How does a small protein hold on to a surface that is part exposed backbone, part greasy side chain and part charge? This site on a type II secretion system protein from Verrucomicrobiae presents a strand edge, flanked by hydrophobic patches and dotted with acidic residues. Our starting minibinder has 63 residues and lays its first strand along that edge.

Target sequence: MKIPTRHAPRGGPRHRTDRRGIRGFTLLEMSVAMALTMGLSTMLVGIMQQQVSFTRMLTQFRFLREEAPNINTLMTTMINKADSYRIYTSTGNAKAATNAVRDDGRALRLRLRNPDGTAAHAIIAFESQEGTNRLNYYYRSHSASTWPSHPSWTITSRPALVNFSNSTGILLVTMTGPDGEEITYAGNPD

Starting binder: MVTFVRPPGGPLYAYLSGGSVAPVDPEADPVELDELPPDSDFSRETLERIARELLERARAADR

Predicted starting complex, target first:
């Protein structure tokens, strides 16, 4: 493998040019270079610290890494399909549509429009039974007069708590993971 | 869409569609989110209101 060889020509009065160039370069250009280097280094360190903190959080908390993104996507999809929602403190209140709240909700009732123009309802509820936490999904078609006693399916059993709130004017869904980590989805953009 | 994440006892982060990450200064009053991309589905003021609420909840939970 042939390595390129640089060739430096020799000759001429280089000495005078070198002295003047060095002197002008030393004072002003060094100061500017130092300031630019310090500014870039400070900015780079800040960015790296932010990324390291974020990466550590993802590697430390399994719920955030493995389940939360999928649950967040599912929640976003269901909420975007709804044309209205109400928050309740329990599954029972959500089924009865009584005593809606703005904070500390455990059940979210959604009104869903079917492709044929009829409206169905869904309830997403955090339920704790016999030491097991579940985020359950209930569905009631437009033709049904009562809610099923059992959920259609369980979205997840990993969170320690799921909280619904809209006191800010925006629907907030906060899931607390098994290690105390929190993730909040903000839906209903206006 | 916007997602917020907080490790236990740690700082609040705001995640935006497109993968941007913005830490929220817990000592700011009012809360400011200067680093959010301009294509957010929410206004800056709305995102700052949400972040303030979540920080207040975290403070109450730590008591």
């Amino acid at each position: 493998m042939k390595i390129p060889t640089r060739h430096a020509p020799r000759g001429g009065p280089r000495h005078r040019t070198d002295r003047r160039g060095i002197r002008g370069f030393t004072l002003l250009e060094m100061s500017v270079a130092m300031a630019l280097t310090m500014g870039l280094s400070t900015m780079l360190v800040g960015i790296m610290q932010q990324q390291v903190s974020f990466t550590r959080m993802l590697t430390q908390f399994r719920f955030l890494r493995e389940e939360a993104p999928n649950i967040n996507t599912l929640m976003t999809t269901m909420i975007n399909k709804a044309d209205s929602y109400r928050i309740y403190t329990s599954t029972g209140n959500a089924k009865a549509a009584t005593n809606a709240v703005r904070d500390d909700g455990r059940a979210l009732r959604l009104r869903l429009r079917n492709p044929d123009g009829t409206a169905a309802h869904a309830i997403i509820a955090f339920e704790s039974q016999e030491g097991t936490n579940r985020l359950n999904y209930y569905y009631r078609s437009h033709s049904a007069s009562t809610w099923p006693s059992h959920p259609s399916w369980t979205i997840t059993s990993r969170p320690a708590l799921v909280n619904f709130s809209n006191s800010t004017g925006i629907l907030l869904v906060t899931m607390t993971g098994p290690d105390g980590e929190e993730i909040t989805y903000a839906g209903n953009p206006d | 869409m916007v997602t917020f994440v907080r490790p236990p006892g740690g700082p609040l982060y705001a995640y935006l569609s497109g993968g941007s990450v913005a830490p929220v200064d817990p000592e700011a009053d009012p809360v400011e989110l200067d680093e959010l991309p301009p294509d957010s589905d929410f206004s800056r003021e709305t995102l700052e209101r949400i972040a303030r609420e979540l920080l207040e909840r975290a403070r109450a939970a730590d008591r």

All structures and binding effects here are computed, and confirming them would take experiments. Each mutant is compared with the parent sequence, meaning the best design so far.

## Mutant 1: P23→D

Q: What happens when P23→D puts an acid in the binder's third strand?

A: The mutant is predicted to bind worse and is set aside. Proline rests against target Q50, whereas aspartate finds no lasting partner, perhaps because its short, charged side chain prefers water.

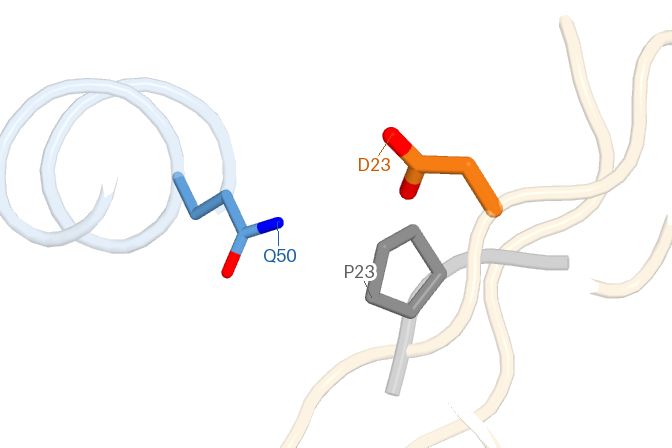
P23→D is shown with the old side chain in gray, the new one in orange and target Q50 in blue. In every panel, a dashed line is a polar contact in that particular model; the description keeps to bonds found in a majority of the models.

## Mutant 2: P23→Y

Q: How does an aromatic ring, P23→Y, fare in the same place?

A: It ranks about level with the parent sequence, which stays. Tyrosine preserves the contact with target Q50, but its extra bulk seems to add nothing.

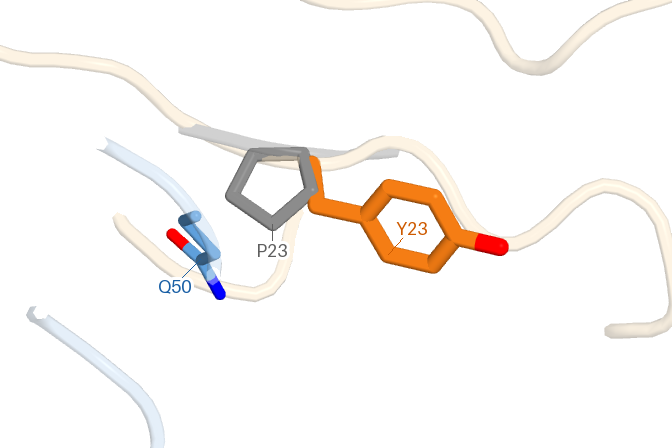
P23→Y is shown beside target Q50.

## Mutant 3: Y15→F, P23→V, D25→P and E48→K

Q: What comes of combining Y15→F, P23→V, D25→P and E48→K?

A: The result is a large predicted gain, and all four mutations enter the parent sequence. In the binder's second strand, F15 lies against target F54 as tyrosine did, while V23 takes over proline's contact with target Q50. Binder positions 25, in a loop, and 48, in the second helix, have no steady contact with the target before or after.

Elsewhere, binder R57 gains a hydrogen bond to target T174. These modest differences do not clearly explain the gain, and this mutant alone cannot assign the credit.

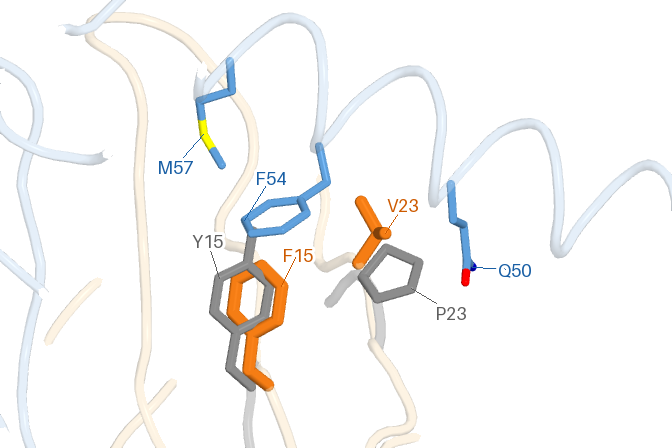
Y15→F and P23→V appear with target Q50, F54 and M57.

## Mutant 4: L54→T

Q: What does L54→T do in the binder's second helix?

A: It scores far below the parent sequence, so leucine stays. Leucine sits against target T184, which the shorter, more polar threonine hardly reaches. Binder R57 also trades its hydrogen bond to target T174 for a salt bridge with target D103, and binder E53 gains a hydrogen bond to target S167. The new polar links apparently cannot make up for what is lost.

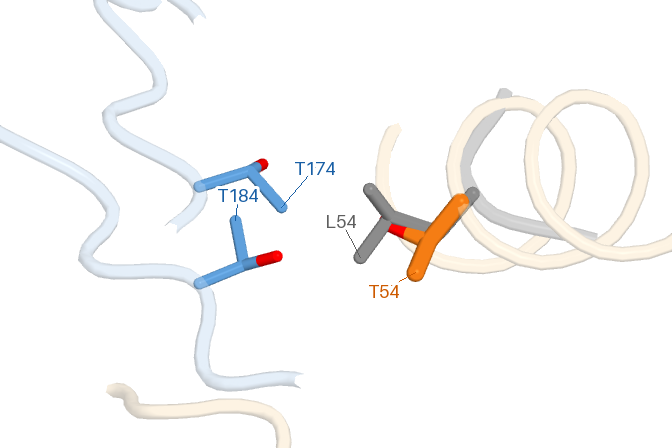
L54→T is drawn with target T174 and T184.

## Mutant 5: P8→M

Q: How does the loop after the binder's first strand respond to P8→M?

A: This is a much poorer predicted binder, and it is dropped. Proline nestles against target F61, G180 and E181, while methionine retains only G180. Both are nonpolar, so proline's compact ring and restricted backbone probably matter more than greasiness.

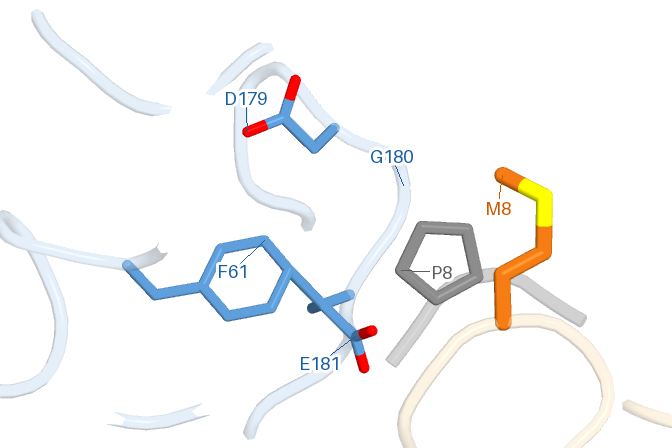
P8→M is shown among target F61, D179, G180 and E181.

## Mutant 6: F42→P

Q: What about F42→P, in another binder loop?

A: The mutant ranks lower and is not kept. Phenylalanine spreads across target I170, A186, N188 and P189, but proline makes no sustained contact. This largely nonpolar patch seems to need a side chain with more reach.

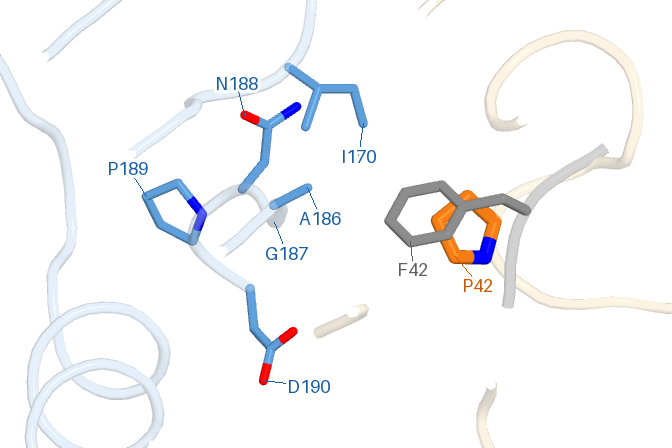
F42→P appears with target I170, A186, G187, N188, P189 and D190.

## Mutant 7: Y13→I, V21→S, L54→H and R57→Q

Q: Where do Y13→I, V21→S, L54→H and R57→Q together leave the design?

A: It is predicted to bind far worse, and none is carried forward. In the parent sequence, the binder's strands place Y13 against target S53 and M57, with V21 grazing target Q50. From the second helix, L54 meets target T184 and R57 hydrogen-bonds to target S165 and T174.

The mutant cannot be placed reliably on the target, so its contacts are unknown and no single mutation can be blamed.

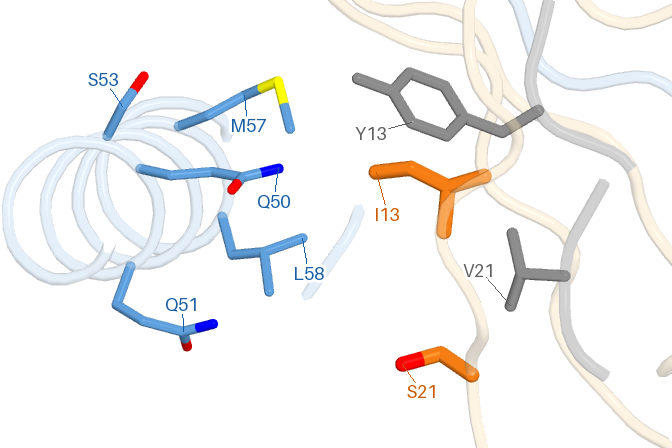
Y13→I and V21→S are drawn with target Q50, Q51, S53, M57 and L58.

## Mutant 8: F15→Y

Q: What if F15→Y returns the hydroxyl to the binder's second strand?

A: The mutant ranks higher and becomes the parent sequence, with V23, P25 and K48 retained. Either ring leans on target F54, so the contacts do not explain the preference. The result suggests that the earlier combination gained despite Y15→F.

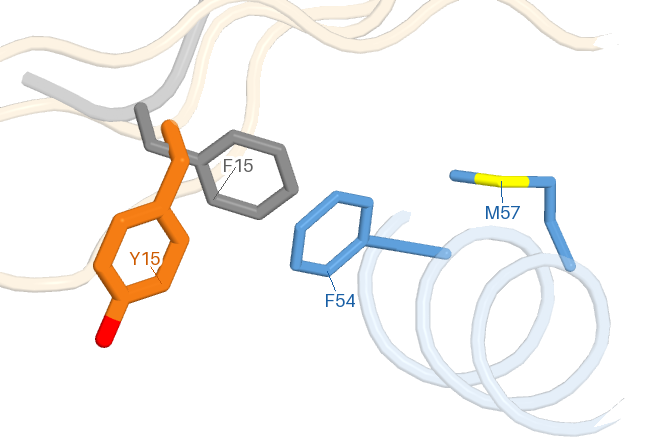
F15→Y is shown beside target F54 and M57.

## Mutant 9: D41→A

Q: Does removing a charge from a binder loop with D41→A change anything?

A: It brings a predicted loss, so aspartate remains. D41 only brushes target P189, and alanine has no steady contact. So faint a touch explains little, though aspartate might help shape the loop that presents binder F42.

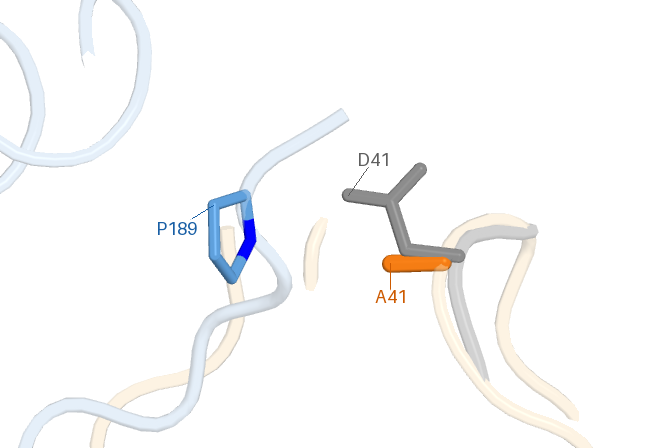
D41→A appears with target P189.

## Mutant 10: Y13→L

Q: How does Y13→L, in the binder's second strand, compare?

A: It scores far below the parent sequence and is discarded. Tyrosine hydrogen-bonds to target S53 and covers S53, F54 and M57 on the target's helix. Leucine touches only M57, suggesting that this spot favors a broad ring with a polar tip.

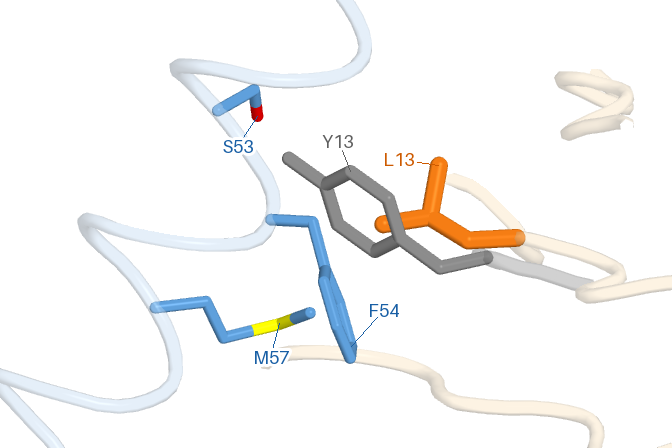
Y13→L is drawn with target S53, F54 and M57.

## Mutant 11: V23→P

Q: What follows when V23→P restores the starting residue in the binder's third strand?

A: The predicted loss is large, so valine stays. Both residues contact target Q50, leaving the difference unexplained, but this reversal isolates valine as an important contributor. Its compact, branched shape may suit both the strand and the space available. Simply removing proline seems insufficient, since tyrosine ranked level with it and aspartate lower.

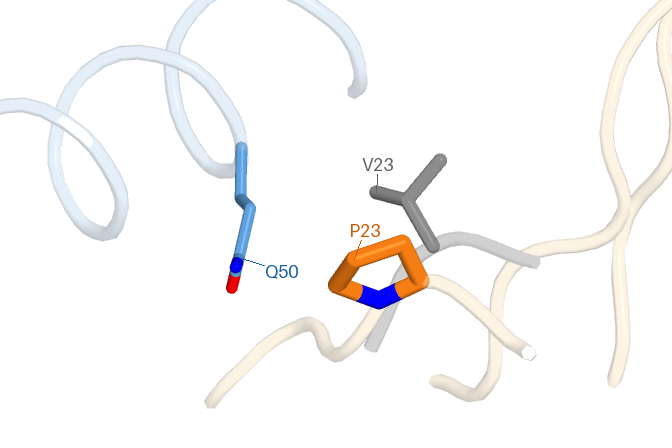
V23→P is shown next to target Q50.

## Mutant 12: P8→V

Q: How does a small branched residue, P8→V, do in the loop after the binder's first strand?

A: It ranks far lower, leaving the parent sequence unchanged. Valine keeps target G180 and picks up target Q60, including a backbone hydrogen bond, but gives up F61 and E181. Binder M1 also loses its contact with target T76. An added hydrogen bond appears to be a poor trade for proline's fit.

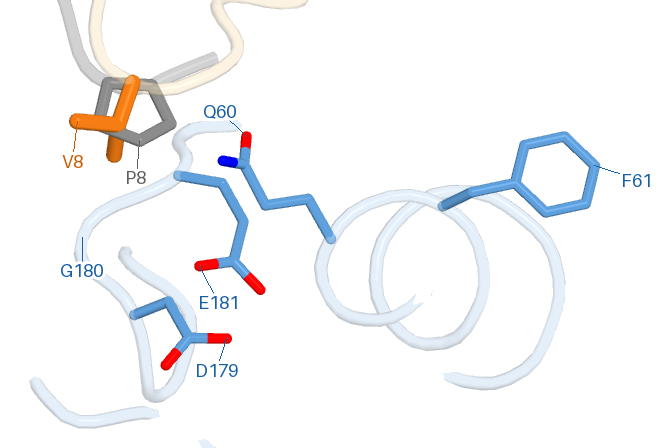
P8→V appears among target Q60, F61, D179, G180 and E181.

## Mutant 13: P8→R

Q: And what does a positive charge, P8→R, do there?

A: The mutant is predicted to bind much worse, and proline is retained. Arginine merely skims target D179, G180 and E181 and loses F61. Binder M1 gains contact with target N72, while binder F42 loses target P189. As with methionine and valine, losing proline's shape and its contact with F61 is the likely cost, even with acids nearby.

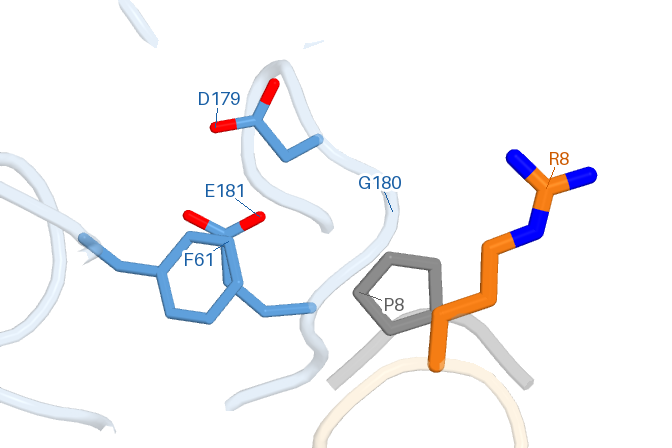
P8→R is drawn with target F61, D179, G180 and E181.

## Mutant 14: R6→E

Q: What is the effect of reversing a charge in the binder's first strand with R6→E?

A: It makes a far poorer predicted binder and is not adopted. The backbone hydrogen bond to target E182 survives, but arginine's salt bridge with that residue gives way to neighboring negative charges. Turning attraction into repulsion plausibly accounts for the loss.

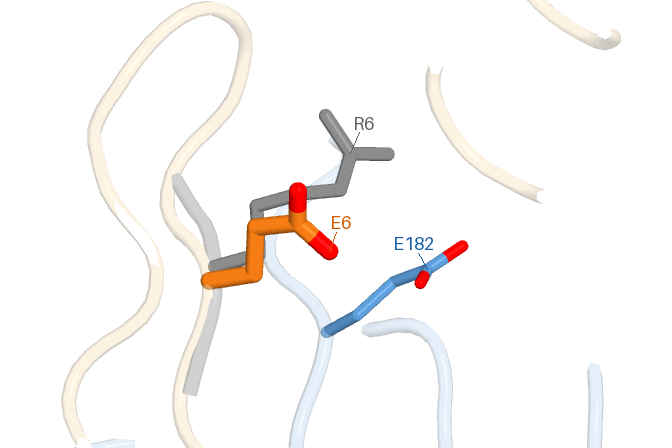
R6→E is shown beside target E182.

## Mutant 15: F4→N

Q: How does F4→N, in the same binder strand, turn out?

A: It scores far below the parent sequence, so phenylalanine stays. F4 pairs with target T184 through a backbone hydrogen bond, while the mutant yields no trustworthy bound arrangement. Asparagine could in principle make that bond too, so the contact alone is no explanation. Its weaker preference for strands, or lost support within the binder's fold, may be responsible.

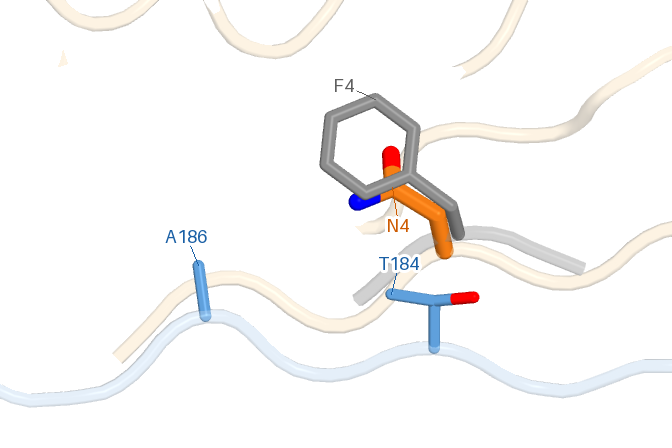
F4→N appears with target T184 and A186.

## What this target wants

The best design overall is mutant 8, which carries P23→V, D25→P and E48→K relative to the start. It ranks far above the starting binder, and its interface is predicted with confidence.

Final binder: MVTFVRPPGGPLYAYLSGGSVAVVPPEADPVELDELPPDSDFSRETLKRIARELLERARAADR

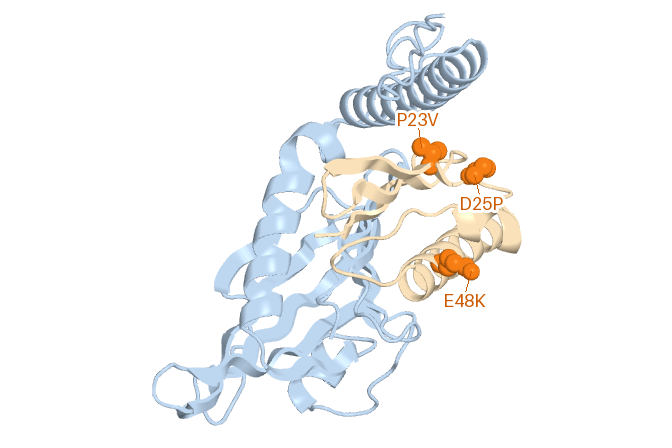
The final complex shows the target in pale blue and the binder in pale orange, with side chains that differ from the start as orange spheres.

The predictions favor a binder strand whose V2, F4 and R6 pair backbone to backbone with target A186, T184 and E182, with a positive side chain at position 6. Just beyond it, they favor proline at position 8 against target F61. Facing the target's helix, the preferred binder residues are tyrosines at 13 and 15 and a compact valine at 23. On the other flank, binder F42 supplies a large ring for the patch around target I170, and binder L54 gives nonpolar cover to target T184. Binder D41 is preferred to alanine, while P25 and K48 remain untested individually.

The predictions argue against an acid at binder position 6 or 23, proline at 23 or 42, asparagine at 4, and smaller side chains at 13 or 54. In these mutants, new polar contacts do not compensate for giving up a close nonpolar fit.